The target was a HEAT repeat domain-containing protein from Eubacteriales. Its binding site was a largely helical surface mixing aromatic, polar and charged side chains.

Target sequence: MTDRRYSMSKTDKIEKLVKRAKSEKIIAFVNDKDPEVRKAAIAALGKLSDDKAVNTLIELLRNSDPDTRIDAVKALGDMALRERKEPQSKTHLQYLRNTEKDEKVLEAISDTLTIISNISRSGNA

Starting minibinder, 94 residues long: SARRELAEAIERLFRALQSYDQEVEDFIRRHRHDGDIDEDALERVRRAGNRIFNAIIDVIARAQQKLEESDDPDDKRRYARLAERAEEALRRLQ

Co-folded model of the target and the binder:
Amino acid sequence: MTDRRYSMSKTDKIEKLVKRAKSEKIIAFVNDKDPEVRKAAIAALGKLSDDKAVNTLIELLRNSDPDTRIDAVKALGDMALRERKEPQSKTHLQYLRNTEKDEKVLEAISDTLTIISNISRSGNA
Amino acid sequence: SARRELAEAIERLFRALQSYDQEVEDFIRRHRHDGDIDEDALERVRRAGNRIFNAIIDVIARAQQKLEESDDPDDKRRYARLAERAEEALRRLQ
């Protein structure tokens, strides 16, 4: 009989947590030491719709790490596309743009605000 | 409801202000005691400040939502004024 130890990566665990909508458990990975785990957790929050996921992403918009800010901006855009309505986060992105200095973060904000604007035009009947 | 959501945003702003005050007091106390800058305490102050910014932005968003939803001219004026004052506060703090 084969004794097999089975190890699941943190990113695989995050994917399973998304399917079960376990936002609190995914949030625990947002500060993981591994940047790929952090990125996966933030993207996973963008696939959820509950208030905890939204509020966590909004807080991450002011994180000291510009890569984390970019990931949060993109996750909010993904959330808006899935919900197909003007999100609460639009106002946060607009005000962040006014003070953000990182060129890549500014580009992500601009791209995401454009995506959100197109949802509003498509949603108006 | 949008009225409850605005009230919750205002309450969140109040709590963020209280938290900021507490972190500033802790930073000053540590500096006075140790004579050096406590970088962890300073980071907690910065994060508490970010929560104030986000709370003010939430008030702006909810007031604008109420402005769009309201038909009563007096209500529209009140929500517009709230949004304007919140925007001014944000600008002064940044």

The binder's second helix lay across target Ile58, Arg62, Gln88, Thr91, His92 and Tyr95, and its third helix also met that tyrosine. All structures and effects described here came from computation, not experiment. Each round made swaps in the parent sequence, the best design up to that point.

Round 1 tried p.Asn50Asp + p.Asp58Leu in the second helix. Binder Asn50 had rested against target Arg62 and hydrogen-bonded to its backbone, while binder Asp58 had hydrogen-bonded to target His92. Predicted affinity was far lower, and the binder could not be placed reliably. Neither new side chain can donate a hydrogen bond, and leucine cannot accept one, so both links may have been lost.

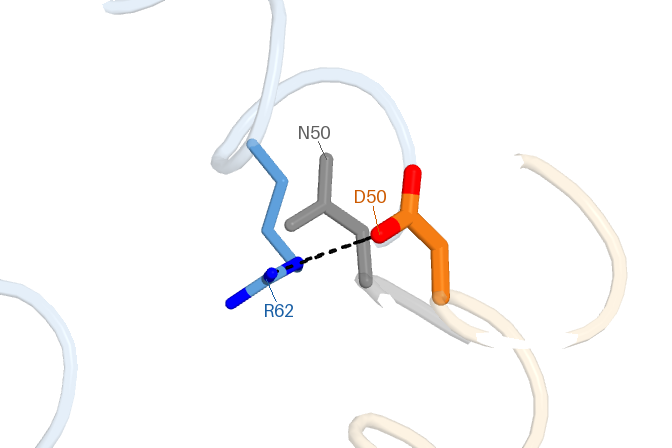
The p.Asn50Asp swap, with the old side chain in gray, the new one in orange and target Arg62 in blue. Throughout, dashed lines are the polar contacts of just the one model drawn; the text counts only contacts that most of the models share.

Round 2 combined p.Ile57Arg + p.Asp58Glu + p.Glu87Asp. Binder Ile57 had nestled among target Thr91, His92 and Tyr95, and the two acids had hydrogen-bonded to that histidine and tyrosine, respectively. The swaps were predicted to weaken binding greatly. No dependable arrangement emerged, perhaps because a long, charged arginine suited the isoleucine's niche poorly.

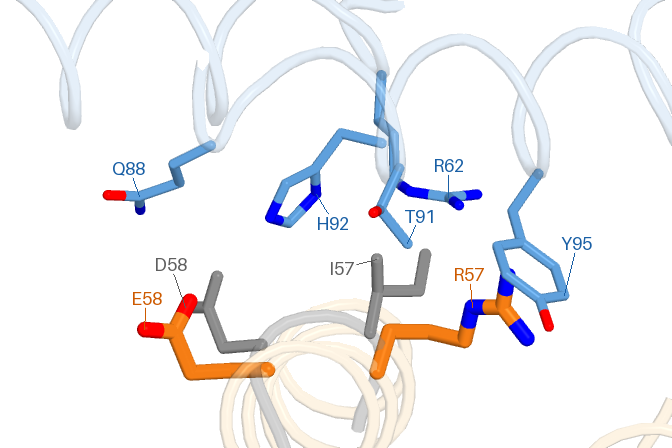
The p.Ile57Arg + p.Asp58Glu swaps, overlaid on the parent's pose near target Thr91, His92 and Tyr95.

In round 3, p.Ile57Tyr + p.Ala61Gln + p.Gln94Glu changed the same isoleucine, an alanine lying against target Thr91, and the terminal glutamine that grazed target Arg62 and Thr99. Predicted affinity fell sharply, with no trustworthy placement. Two larger side chains may have crowded the surface around target Thr91.

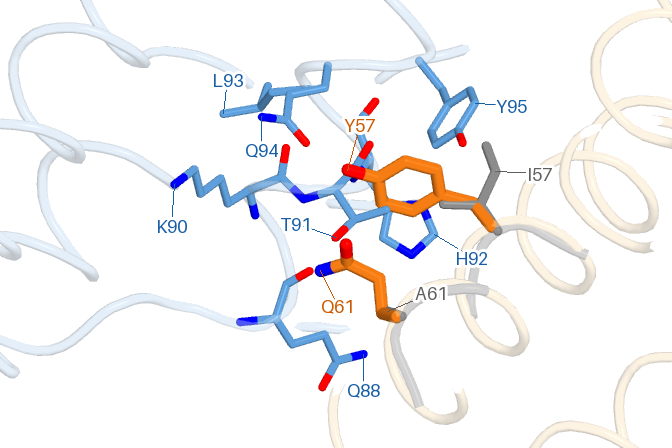
The p.Ile57Tyr + p.Ala61Gln swaps, overlaid on the parent's pose near target Gln88, Thr91, His92 and Tyr95.

Round 4 brought p.Asn54Asp + p.Leu90Phe + p.Gln94Glu. Binder Asn54 had touched target Ile58 and His92 and hydrogen-bonded to target Arg62, and the third helix's Leu90 had leaned on target Tyr95. Binding was predicted to be much weaker. The complex was too uncertain to read, but partly burying a charge or crowding the tyrosine could have been costly.

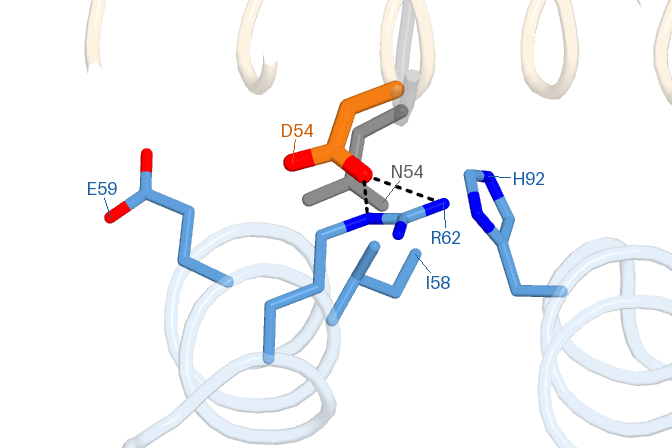
The p.Asn54Asp swap among target Ile58, Glu59, Arg62 and His92.

Round 5, p.Arg46Asp + p.Arg62Asn, replaced two second-helix arginines. The first had brushed target Arg62 and Ser64, and the second had hydrogen-bonded to target Gln88. Predicted affinity was essentially unchanged, and the parent sequence stayed. Neither replacement kept a steady contact, and binder Asn50 lost its bond to the target backbone, suggesting that these links were dispensable.

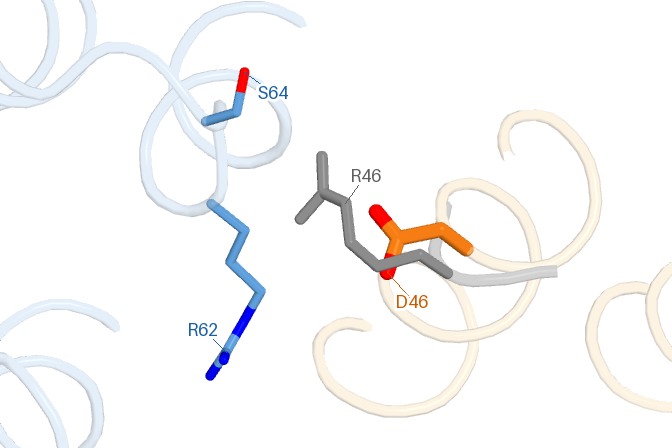
The p.Arg46Asp swap beside target Arg62 and Ser64.

Round 6 applied p.Asn50Glu + p.Asn54Gly + p.Ile57Asp to the helix face that had stretched from target Arg62 to Tyr95. The result was a far lower predicted affinity and no credible binding position. Glycine may have loosened the helix, while aspartate put charge where nonpolar packing had been.

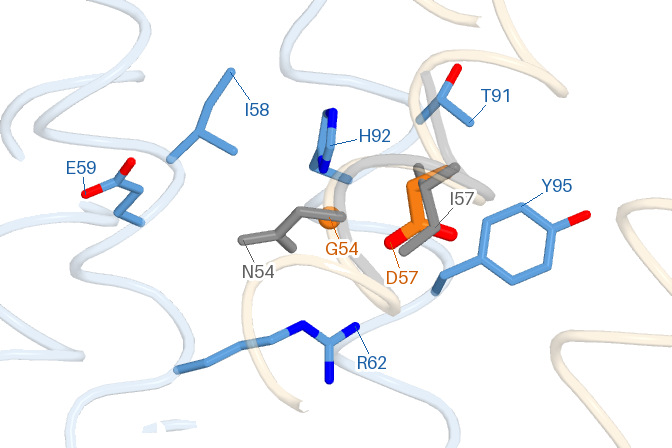
The p.Asn54Gly + p.Ile57Asp swaps, overlaid on the parent's pose near target Ile58, Arg62, His92 and Tyr95.

Round 7 tested p.Asn50Asp + p.Phe53Arg + p.Leu90Asn. Binder Asn50 and Phe53 had both contacted target Arg62, and the leucine had met target Tyr95. This set was predicted to weaken binding severely, leaving the binder's position unresolved. Repulsion between arginines and lost hydrophobic contact were plausible causes.

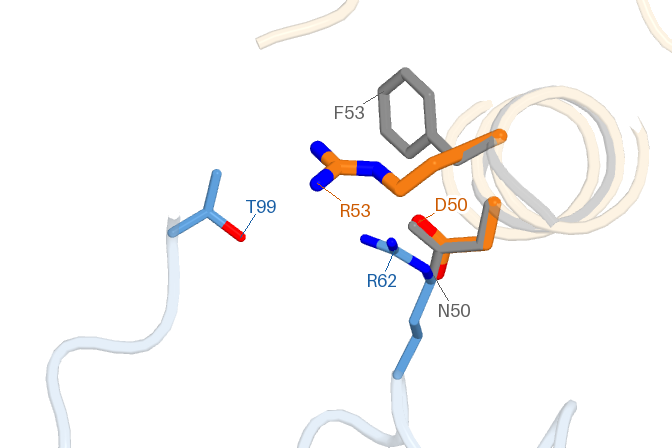
The p.Asn50Asp + p.Phe53Arg swaps, overlaid on the parent's pose with target Arg62 and Thr99.

Round 8 paired p.Phe53Met + p.Arg62Phe, replacing the ring against target Arg62 and the arginine bonded to target Gln88. Predicted affinity was higher, and this became the parent sequence. Binder Met53 still lay against target Arg62, while the new phenylalanine found no lasting partner. Flexible methionine may have fitted the target arginine better, though neither swap was tested alone.

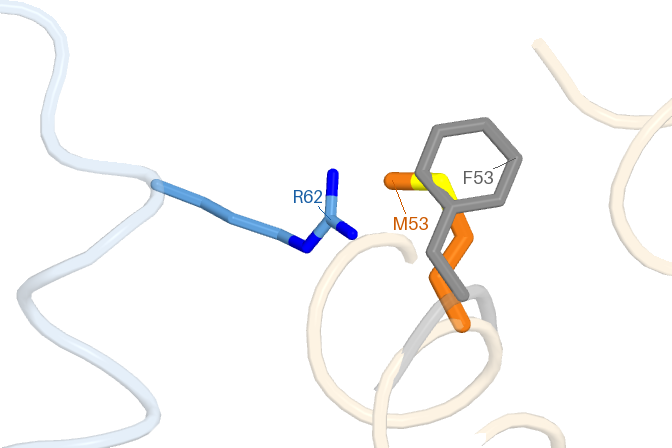
The p.Phe53Met swap next to target Arg62.

In round 9, p.Ala61Val + p.Glu87Gln altered residues that in this parent rested on target Thr91 and Tyr95, respectively. The pair was predicted to weaken binding. Valine kept the threonine contact and glutamine hydrogen-bonded to the tyrosine, so the contacts offered no clear explanation. Valine's poorer fit in helices might have contributed.

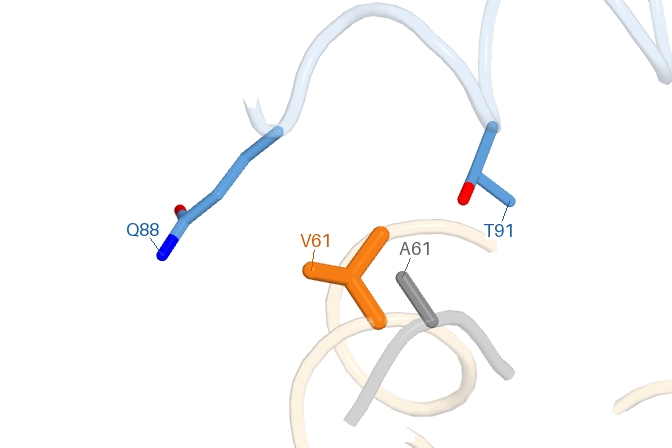
The p.Ala61Val swap near target Gln88 and Thr91.

Round 10 made one swap per helix, p.Glu5Arg + p.Asp58Asn + p.Asp75Glu. Of these, only binder Asp58 had held a steady contact, its hydrogen bond to target His92. The trio was predicted to strengthen binding and was carried forward. Binder Asn58 kept that bond and added packing and a hydrogen bond with target Gln88, while binder Arg5 skimmed target Asp51 and Gln88. Binder Ala61 and Phe62 now reached target Pro87, the phenylalanine also meeting Gln88. This broader footprint probably helped.

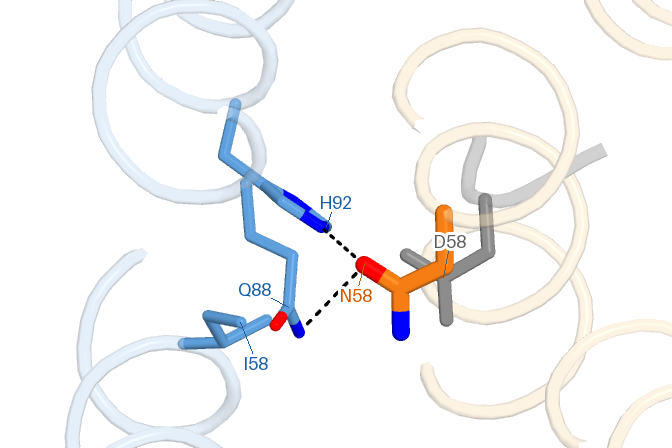
The p.Asp58Asn swap with target Ile58, Gln88 and His92.

Round 11 introduced p.Arg46Ile + p.Phe62Met + p.Gln94Glu. Binder Phe62 had covered target Pro87 and Gln88, whereas the other two had made only glancing contacts. Predicted affinity dropped steeply. Methionine kept both partners, glutamate settled against target Thr99, and isoleucine had no steady contact, none of which accounted for so large a loss.

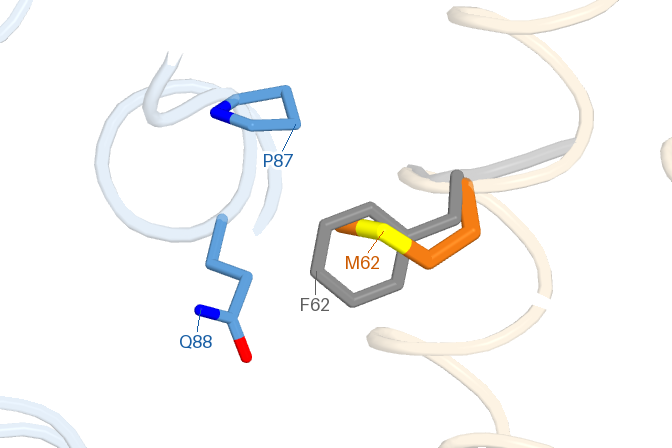
The p.Phe62Met swap beside target Pro87 and Gln88.

Round 12 was p.Asn54Gln + p.Glu87Leu, at positions that had hydrogen-bonded to target Arg62 and Tyr95, respectively. Much weaker binding was predicted. Glutamine bonded to the backbone of target Ile58 instead, and leucine touched the tyrosine without a hydrogen bond. Farther along, binder Ala61 and Phe62 left target Pro87, and binder Gln65 lost a bond to the backbone of target Lys85. The longer amide may have nudged the helix out of place.

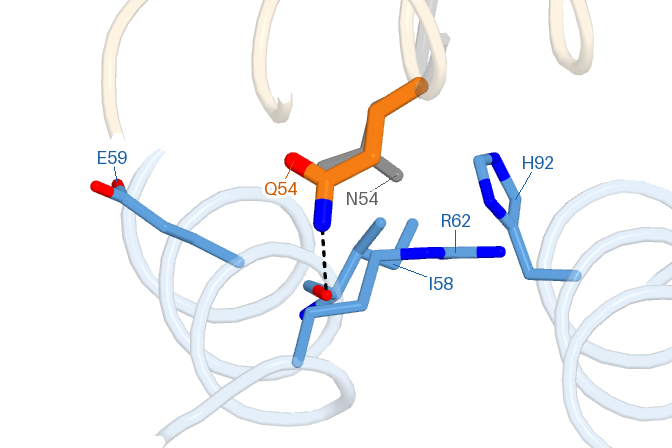
The p.Asn54Gln swap among target Ile58, Glu59, Arg62 and His92.

Round 13 tried p.Phe62Met + p.Gln65Asn + p.Glu87Arg. The first two residues had met target Pro87, with the glutamine also bonding to the backbone of target Lys85, while the glutamate had held target Tyr95. Predicted affinity was lower. Methionine retained the phenylalanine's partners, but asparagine only grazed the proline and arginine the tyrosine. Binder Asn58 also lost its bond to target Gln88. The missing hydrogen bonds probably mattered.

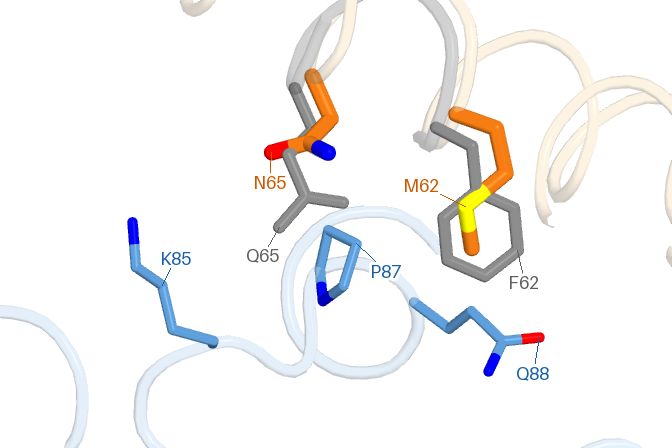
The p.Phe62Met + p.Gln65Asn swaps near target Lys85, Pro87 and Gln88.

Round 14 combined p.Gly49Ala + p.Ala61Tyr + p.Phe62Lys. The glycine had lacked a steady partner, while the other two had together covered target Pro87, Gln88 and Thr91. These swaps were predicted to weaken binding greatly. Tyrosine touched all three and hydrogen-bonded to the backbone of target Glu86, but the new alanine and lysine stayed unengaged. Binder Asn58 and Gln65 lost their bonds to target Gln88 and Lys85, as though the bulky ring had propped the helix away.

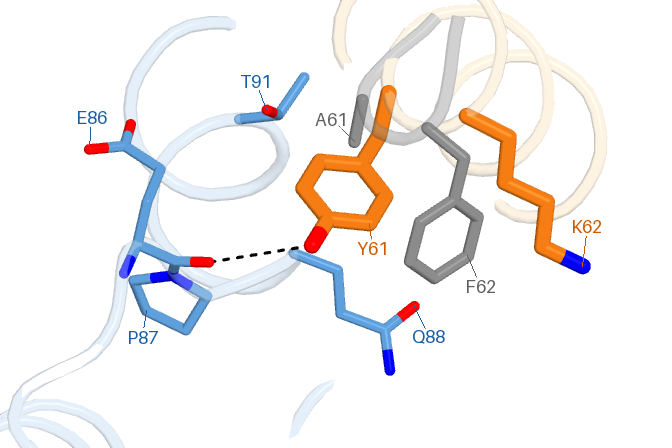
The p.Ala61Tyr + p.Phe62Lys swaps with target Glu86, Pro87, Gln88 and Thr91.

In round 15 came p.Arg5Asn + p.Ile57Ser + p.Asn58Thr. The arginine had lightly touched target Asp51 and Gln88, and the other two had engaged the stretch from target Gln88 to Tyr95. Predicted affinity was far lower, with no reliable model of the complex. Small, polar serine probably could not fill the isoleucine's space.

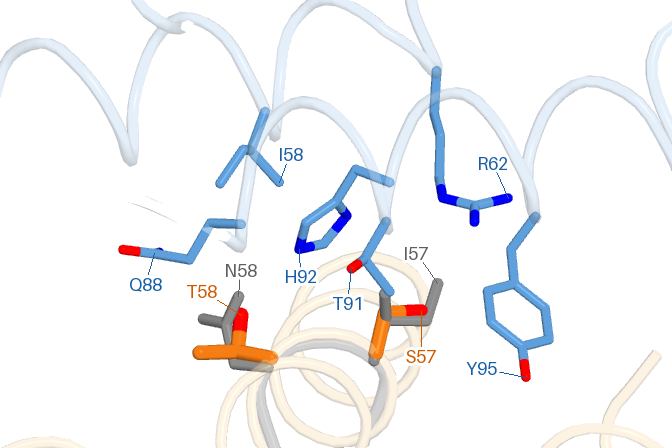
The p.Ile57Ser + p.Asn58Thr swaps, overlaid on the parent's pose near target Gln88, Thr91, His92 and Tyr95.

Round 16 tested p.Gln18Glu + p.Asn50Phe + p.Asn58Asp. In the binder, Gln18 had made no steady contact, Asn50 had lain against target Arg62, and Asn58 had bonded to target Gln88 and His92. Predicted affinity declined. Phenylalanine and aspartate preserved those contacts, and binder Gln64 gained a hydrogen bond to target Thr91. However, target Arg62 lost its packing with binder Met53 and its bond to binder Asn54, possibly disturbed by the new ring.

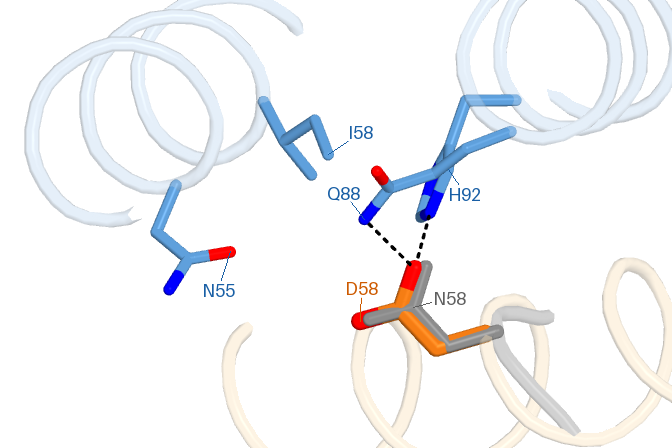
The p.Asn58Asp swap among target Asn55, Ile58, Gln88 and His92.

Round 17 made p.Glu23Ala + p.Lys76Arg + p.Ala83Ile, at first- and third-helix positions with no steady target contact. The swaps were predicted to strengthen binding and were kept. The replacements did not engage the target either, so contacts left the gain unexplained, although a better-supported binder fold was one possibility.

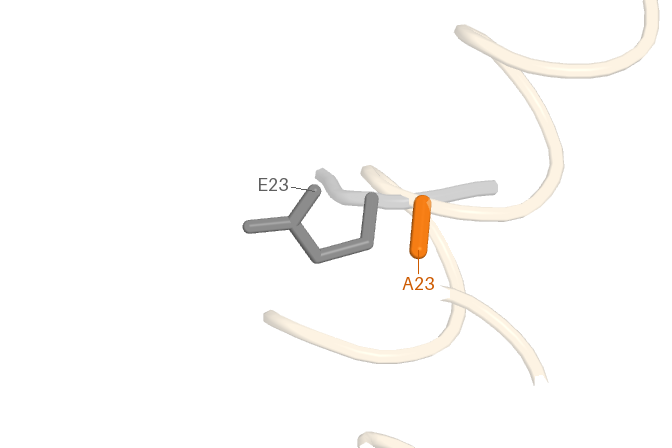
The p.Glu23Ala swap, with no target residue near enough to draw.

The best design overall came from round 17 and carried p.Glu5Arg + p.Glu23Ala + p.Phe53Met + p.Asp58Asn + p.Arg62Phe + p.Asp75Glu + p.Lys76Arg + p.Ala83Ile. Its predicted affinity was far higher than the starting design's, and its confidently modelled interface included a salt bridge from binder Arg5 to target Asp51.

Final sequence: SARRRLAEAIERLFRALQSYDQAVEDFIRRHRHDGDIDEDALERVRRAGNRIMNAIINVIAFAQQKLEESDDPDERRRYARLIERAEEALRRLQ

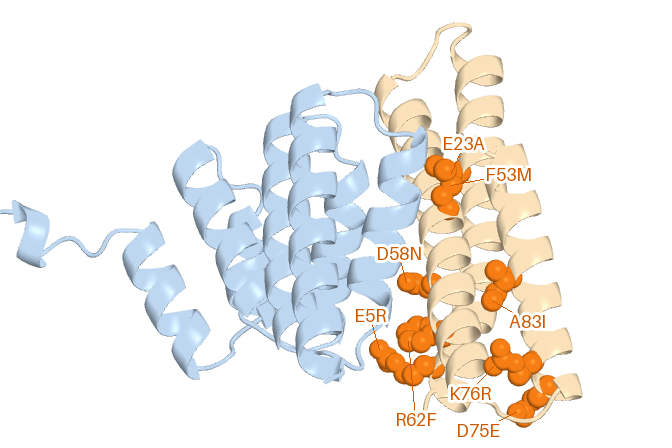
The whole final complex, with the target in pale blue, the binder in pale orange and side chains changed from the start as orange spheres.

For this target, the predictions favored a nonpolar center, with binder Ile57, Ile60 and Leu90 around target Tyr95 and a small binder Ala61 against target Pro87 and Thr91. Around it they favored hydrogen-bonding binder side chains of suitable reach: Asn54 for target Arg62, Asn58 for target Gln88 and His92, Gln65 for the backbone of target Lys85, and Glu87 for target Tyr95. At the edges, binder Asn50 and Met53 met target Arg62, binder Phe62 covered target Pro87 and Gln88, and binder Arg5 supplied a positive charge opposite target Asp51.

The predictions disfavored sets that put charged, polar or aromatic residues at binder position 57, enlarged position 61, placed an acid at 50 or 94, or replaced the binder's Asn54, Phe62, Glu87 or Leu90. Because the swaps always came in groups, each of these single-position preferences remained an inference.